User: The target is 5-hydroxyisourate hydrolase from Braconidae.

Target sequence: MNKPHISTHILDTSLGNPVPDVSIKLYKYYKTTWSFISESKTLSNGRCEDLLQVANETLTADRYKLVFEVKKYFDSTNTNSLYPEIDVIIEIKNADQNYHLPLLLNPYGYSTYRGS

Starting minibinder sequence: SRAETRRLARLANDIARRLDALGRAVAGGNEAWLREFQRGLAAFQDLARNGYMDRETVYFMARFLLQETEDHRRSQ

Modelled complex:
Amino acid sequence: MNKPHISTHILDTSLGNPVPDVSIKLYKYYKTTWSFISESKTLSNGRCEDLLQVANETLTADRYKLVFEVKKYFDSTNTNSLYPEIDVIIEIKNADQNYHLPLLLNPYGYSTYRGS
Amino acid sequence: SRAETRRLARLANDIARRLDALGRAVAGGNEAWLREFQRGLAAFQDLARNGYMDRETVYFMARFLLQETEDHRRSQ
Repeated sequence: MNKPHISTHILDTSLGNPVPDVSIKLYKYYKTTWSFISESKTLSNGRCEDLLQVANETLTADRYKLVFEVKKYFDSTNTNSLYPEIDVIIEIKNADQNYHLPLLLNPYGYSTYRGS
Repeated sequence: SRAETRRLARLANDIARRLDALGRAVAGGNEAWLREFQRGLAAFQDLARNGYMDRETVYFMARFLLQETEDHRRSQ
């Protein structure tokens, strides 16, 4: 059986392509600080399928933060962008579910949401 | 599947045509805004045509693009 997990997908909505090789750091909130859990990179199709498995961690009902380190991507295309990184904080209340969090990214804005 | 990708590409094209008409209607002579909006529509179509979006993502991005037209209209 597959364990509950956190996944993401980064798509460049300005150029119309996926965003590969972007580092995503996962943190869990504990006693007023963010505790590092894992670091993953998006694949060539812009996906990162399980942010917890790379660290052999189990999903818990906690507050998590995803840090998308997008500067390298924009630098690689000589693109001026507002964002050196993008932080997305979520609160997971049901640890028996999967959480997919796409990031729709352009140089001056982004959107994220809970997908399927 | 290639069939599902083709269906989503057609859906994205239909949505993009309607959003383009709306963007032109709300542009208010702001050519820079309209150009950037249309660039977003083209990216939306490219993502769908190349199979990078599932159905849920197509609708979410469409809703985002629609909201951009509403935000622009209200700023007029």

The structures and binding outcomes discussed here are all computed predictions, not measurements.

Does the design with binder edits M61R and F64K gain or lose affinity relative to the start?

Reply: It loses a great deal of predicted affinity. On the binder's third helix, Met61 originally lies against target Thr13 and Leu104, and Phe64 against target Ser111. The edited binder has no reliable placement. Burying positive charges there is probably costly, though neither edit can be blamed alone.

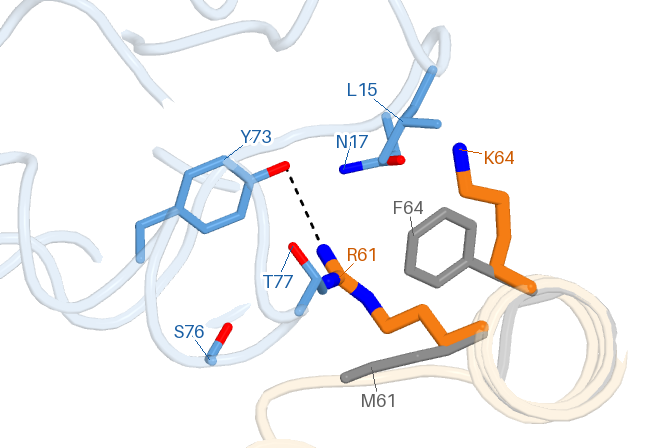
M61R and F64K near target Leu15, Asn17 and Tyr73, with the old binder overlaid on the new pose, old side chains in gray, new ones in orange and target residues in blue. The close-ups each come from a single predicted structure, whose polar contacts are dashed; the text goes by what most predictions agree on, which may be fewer bonds.

User: Would you expect R39Y with A43F to loosen the starting binder's hold?

Reply: Yes, the predicted hold loosens. On the binder's second helix, Arg39 only grazes target Ser14, while Ala43 nestles against target Thr13 and Ser14. A ring may not fit where alanine's methyl group does, but the new contacts are uncertain.

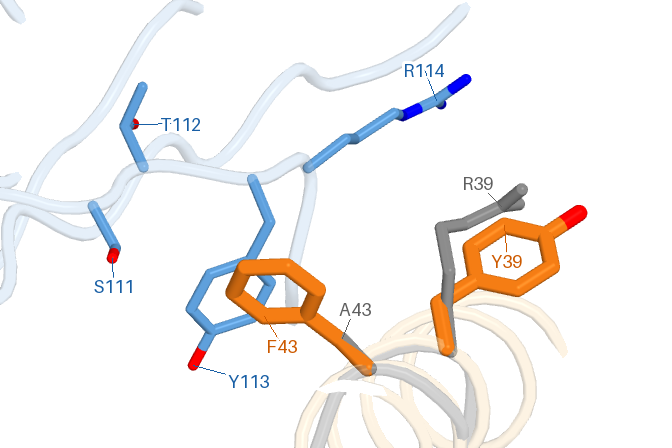
A43F and R39Y near target Ser111, Tyr113 and Arg114, with the old binder overlaid on the new pose.

User: How does F60L alter the interaction?

Reply: The predicted interaction is diminished. Binder Phe60 rests against target Leu104, Ser111 and Tyr113, and with leucine the binding arrangement becomes unclear. Since leucine is also hydrophobic, the flat shape of the ring may be what matters.

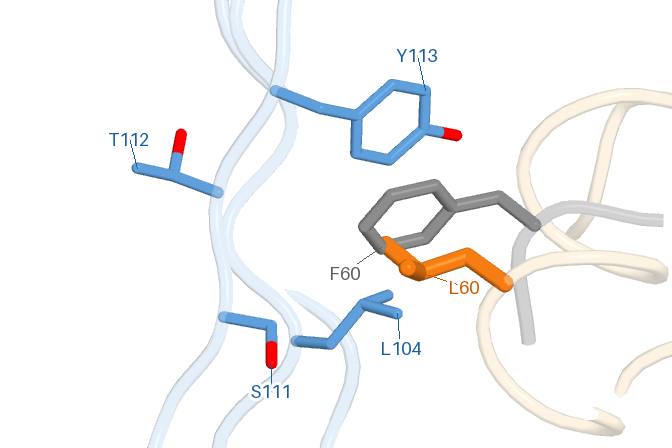
F60L beside target Leu104, Ser111 and Tyr113.

User: Is the effect of A43L with F60M on affinity positive, negative or null?

Reply: Negative, by prediction. The pair adds bulk where binder Ala43 meets target Thr13 and Ser14, and replaces the ring beside target Tyr113 with a flexible chain. Either could hurt, and the new pose is too doubtful to say which.

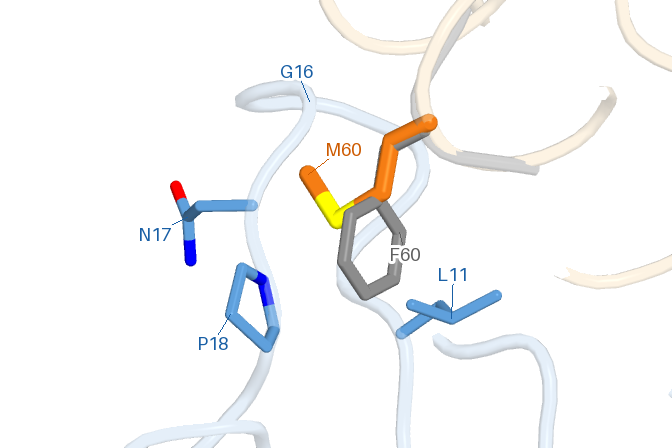
F60M near target Leu11, Asn17 and Pro18, with the old binder superimposed on the new pose.

User: Tell me whether the design with A43Y and F60W gains or loses affinity.

Reply: It is predicted to lose affinity. Binder position 60 stays aromatic, but both side chains grow, and no dependable pose emerges. Crowding around target Thr13 or Tyr113 is a plausible cause.

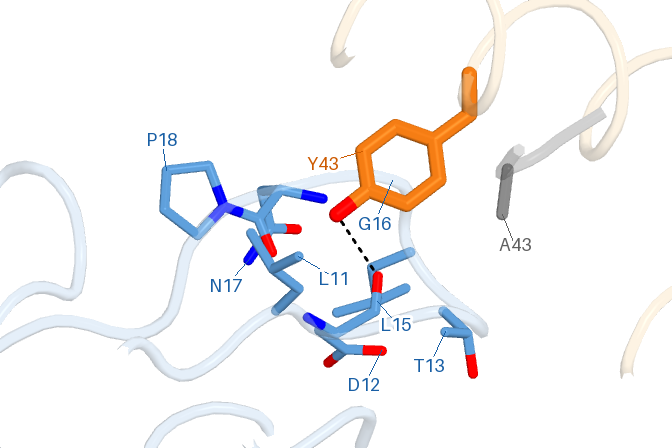
A43Y beside target Thr13, Leu15 and Gly16.

User: Would L47I with F60W loosen the hold?

Reply: Yes, it is expected to loosen. Leu47, on the binder's second helix, fits against target Leu11, Thr13, Gly16 and Asn17. Isoleucine branches closer to the backbone and may suit that patch less well, but the new contacts are unresolved and the tryptophan could be responsible.

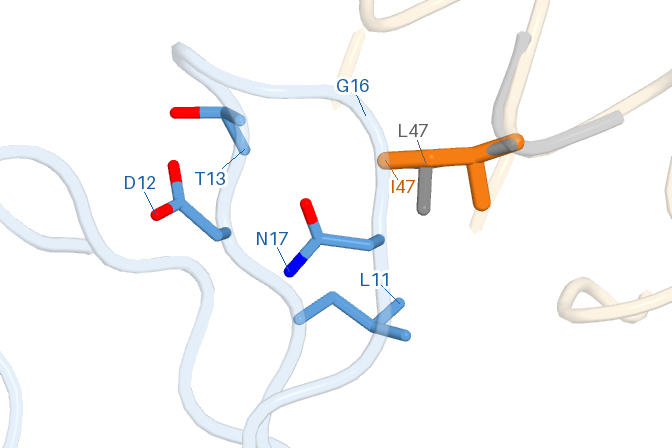
L47I beside target Leu11, Thr13, Gly16 and Asn17.

User: State how R39Y with A43L alters the interaction.

Reply: The modelled interaction is weakened. Binder Arg39 and Ala43 both start beside target Ser14, and their replacements cannot be placed with confidence. This again suggests limited room at binder position 43, although that edit is not isolated.

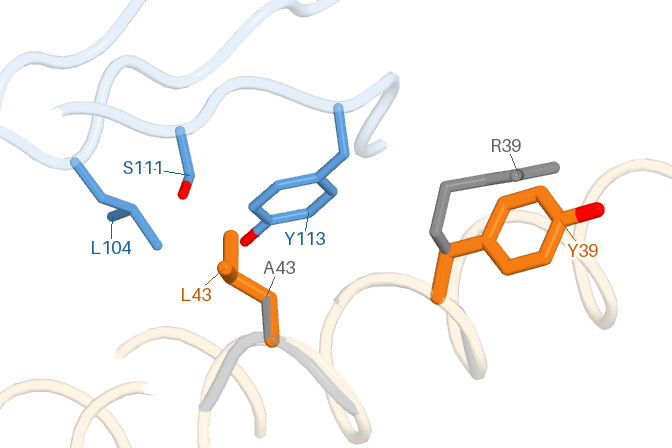
A43L and R39Y near target Leu104, Ser111 and Tyr113, with the old binder laid over the new pose.

User: Is the effect of R39E with E56L positive, negative or null?

Reply: The computed effect is negative. Glu56, on the binder's third helix, touches target Gly115 and hydrogen-bonds to target Ser116, including its backbone. Leucine's side chain cannot make such bonds. The new arrangement is uncertain, and the charge reversal at binder position 39 may also contribute.

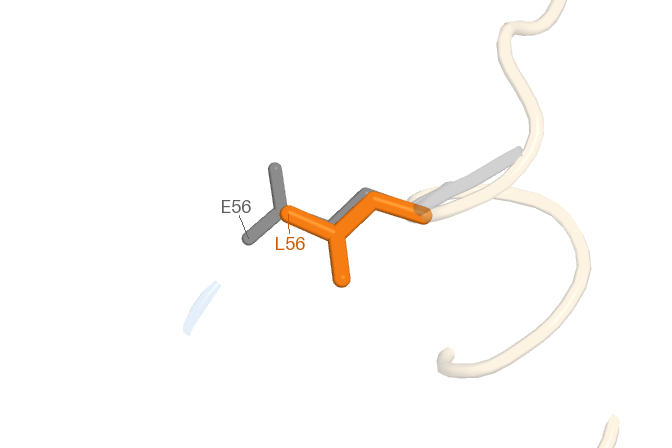
E56L with the old binder overlaid on the new pose and no target residue close enough to draw.

User: Does the design with L47K and E56Q gain or lose affinity?

Reply: It loses predicted affinity. Lysine brings a charge to where binder Leu47 meets the nonpolar target Leu11. Glutamine can still hydrogen-bond, but may be a poorer partner for target Ser116 than glutamate. Both are inferences, since this design has no trustworthy pose.

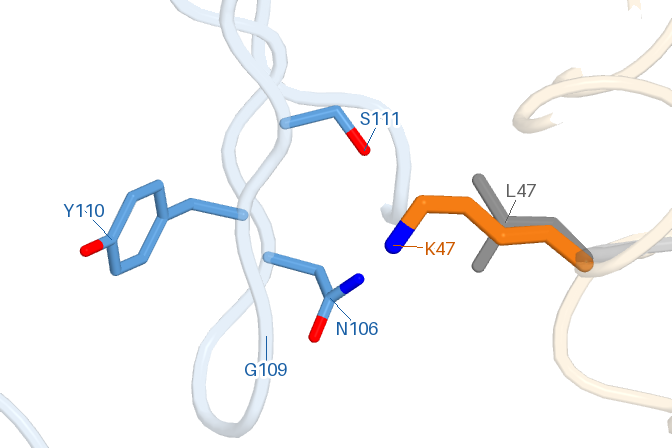
L47K near target Asn106, Tyr110 and Ser111, with the old binder superimposed on the new pose.

User: Would you expect Y52T to loosen the hold?

Reply: Yes, the modelled hold loosens. Binder Tyr52, in the loop between the second and third helices, leans on target Pro18. Aromatic rings pair well with proline, and threonine is probably too short to cover it, though its own contacts remain unclear.

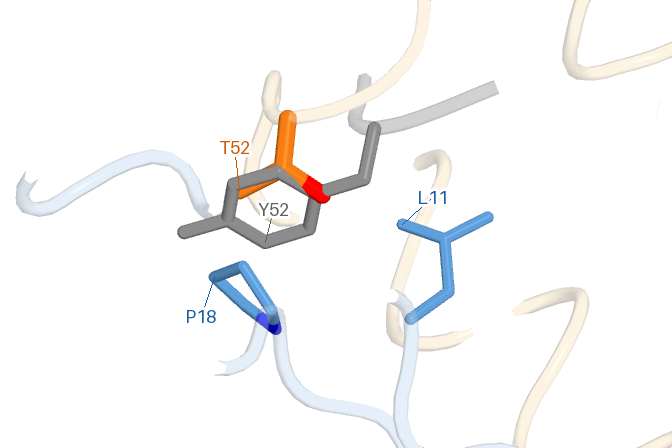
Y52T beside target Leu11 and Pro18.

User: How does R39M with M61R alter the interaction?

Reply: The predicted interaction is greatly diminished, so the start remains the running best. Binder Arg39 has little contact to lose, whereas binder Met61 sits against target Thr13 and Leu104. No convincing pose follows the edits. Both designs containing M61R fare very poorly, which suggests that a charge is unwelcome there, although it never appears alone.

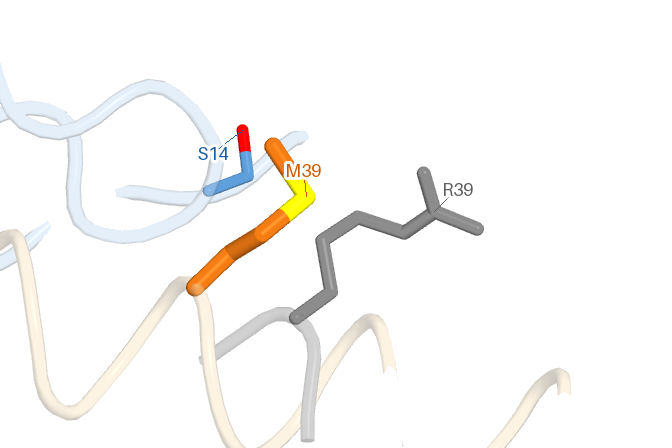
R39M beside target Ser14.

User: Is the effect of F64V on affinity positive, negative or null?

Reply: Strongly positive in the predictions, and this design becomes the running best. Binder Phe64 presses against target Ser111, while valine only brushes it. Reduced contact does not by itself explain the gain. Perhaps the large ring keeps the rest of the binder from seating well.

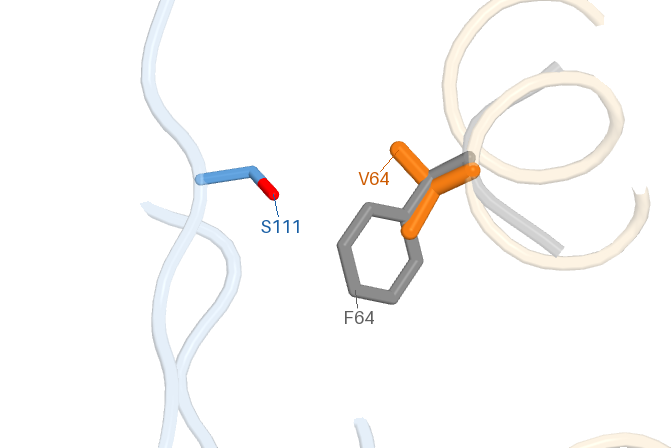
F64V beside target Ser111.

User: With F64V carried forward, does adding R39H and F60M gain or lose affinity?

Reply: It loses predicted affinity. Binder His39 gains a hydrogen bond to the backbone of target Ser14, but binder Met60 keeps only target Tyr113, giving up Leu104 and Ser111. Elsewhere, binder Ala43 loses target Thr13 and Ser14, and binder Leu47 loses target Thr13. The new bond apparently cannot make up for the lost packing.

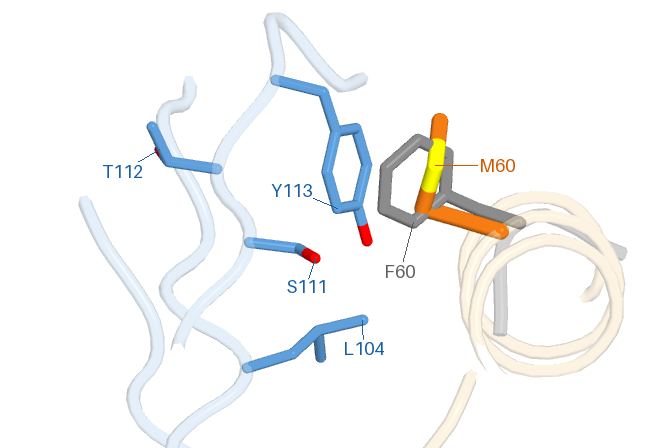
F60M beside target Leu104, Ser111 and Tyr113.

User: Would L47N with V64M loosen the hold of the running best?

Reply: Yes, it is predicted to loosen sharply. Asparagine puts a polar amide where binder Leu47 covers target Leu11 and its neighbours, while methionine restores a longer side chain near target Ser111. Either could disturb the fit, and the resulting pose is unreliable.

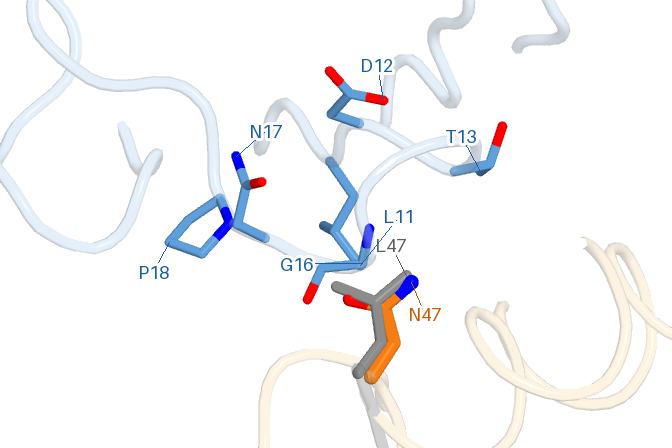
L47N beside target Leu11, Thr13, Gly16 and Asn17.

User: State how A43N with Y59E alters the interaction.

Reply: The computed interaction is much weaker. Where alanine simply rests against target Thr13 and Ser14, binder Asn43 hydrogen-bonds to their backbone and reaches target Leu15 and Gly16. However, binder Leu47 loses target Thr13, so the larger residue may displace nearby packing. Binder position 59 has no steady target contact before or after, but its edit could affect the binder's own helix.

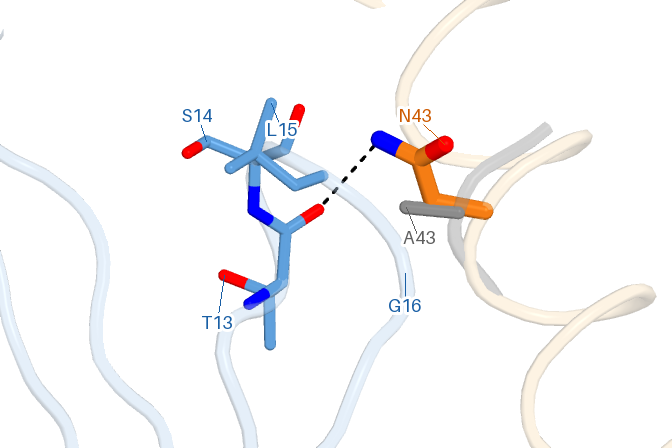
A43N beside target Thr13, Ser14, Leu15 and Gly16.

User: Is the effect of Y52L positive, negative or null?

Reply: Negative for predicted affinity. Binder Leu52 touches target Pro18 just as tyrosine does, so the contacts alone do not explain the loss. Together with Y52T, it suggests that this proline prefers a broad aromatic face.

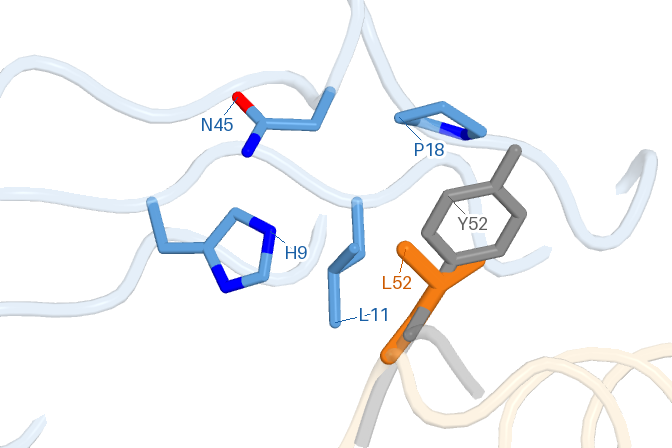
Y52L beside target His9, Leu11, Pro18 and Asn45.

User: Tell me whether the design with F60H and M61L gains or loses affinity.

Reply: It gains predicted affinity, and both edits join F64V in the running best. Binder His60 keeps phenylalanine's contacts with target Leu104 and Tyr113, and now hydrogen-bonds to target Ser111. Binder Leu61 meets target Thr13 and Leu104, as methionine does. A flat ring with polar nitrogens seems suited to a nonpolar patch bordered by a hydroxyl group, but the credit belongs to the pair.

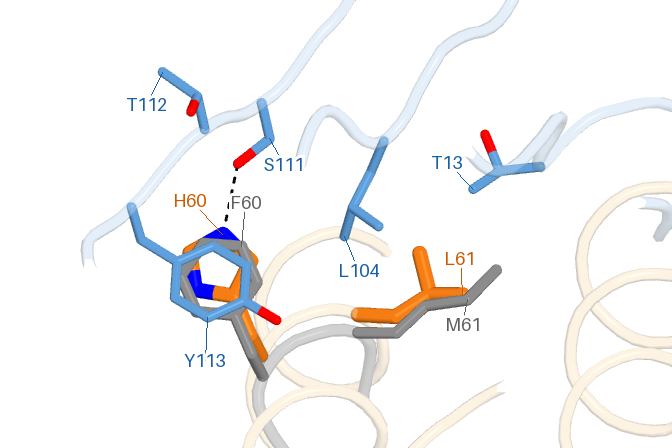
F60H and M61L beside target Thr13, Leu104, Ser111 and Tyr113.

User: Would you expect D46K with H72Q to loosen that design's hold?

Reply: No, the predicted hold tightens, and both edits are kept. On the binder's second helix, Asp46 only skims target Gly16. Binder Lys46 lies against that glycine and hydrogen-bonds to target Asn17 and the backbone of target Leu15, probably because it is longer and can donate hydrogen bonds. Binder position 72 has no steady target contact either way, so D46K is the likelier cause, though it is not tested alone.

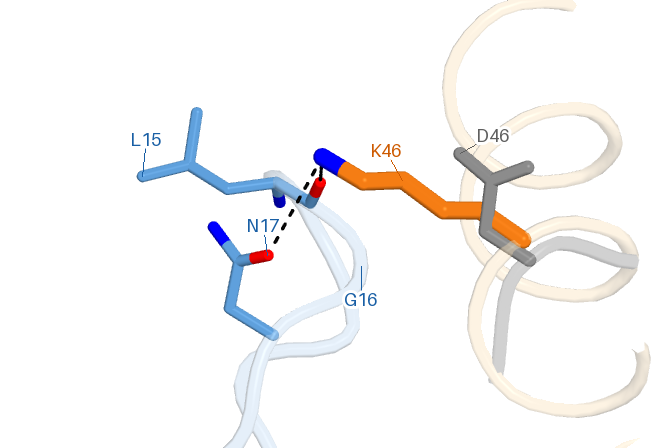
D46K beside target Leu15, Gly16 and Asn17.

User: Which design is best overall, and what does this target want from a binder?

Reply: The best design carries D46K, F60H, M61L, F64V and H72Q. It is predicted to bind far better than the start, with a confidently modelled interface.

Its sequence: SRAETRRLARLANDIARRLDALGRAVAGGNEAWLREFQRGLAAFQKLARNGYMDRETVYHLARVLLQETEDQRRSQ

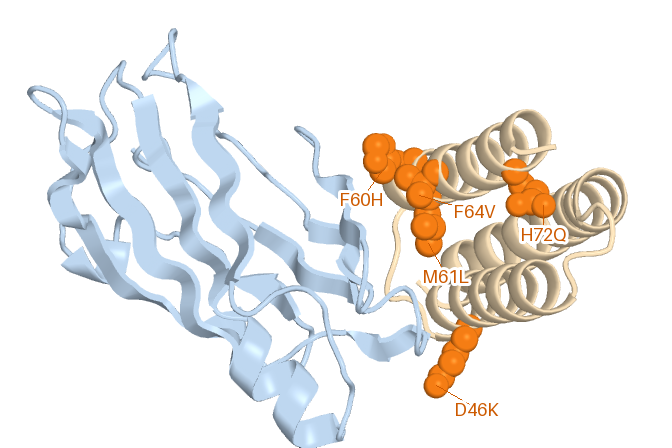
The whole final complex, with the target in pale blue, the binder in pale orange and side chains that differ from the start as orange spheres.

Along the target stretch from Leu11 to Pro18, the predictions favor a close fit from the binder's second helix and following loop. That means a small Ala43 against target Thr13 and Ser14, a long hydrogen-bond donor such as Lys46 for target Leu15 and Asn17, and a hydrophobic Leu47 beside target Leu11, which binder Met53 also touches. Against target Pro18, the binder's aromatic Tyr52 does better than threonine or leucine.

On the binder's third helix, they favor keeping polar Glu56 and Thr57, which hydrogen-bond to target Ser116 and Tyr113 respectively, although Thr57 is never varied. They also favor a compact ring at binder position 60, with histidine bonding to target Ser111, alongside a nonpolar Leu61 against target Thr13 and Leu104. The clearest gain from a single edit comes from the smaller valine in place of phenylalanine at binder position 64.

The predictions disfavor losing the ring at binder position 52 or 60. On the less certain evidence of paired edits, they also disfavor bulk at 43, charged or polar residues at 47, tryptophan at 60 and arginine at 61. Extra hydrogen bonds accompany a predicted gain only where the surrounding packing is preserved.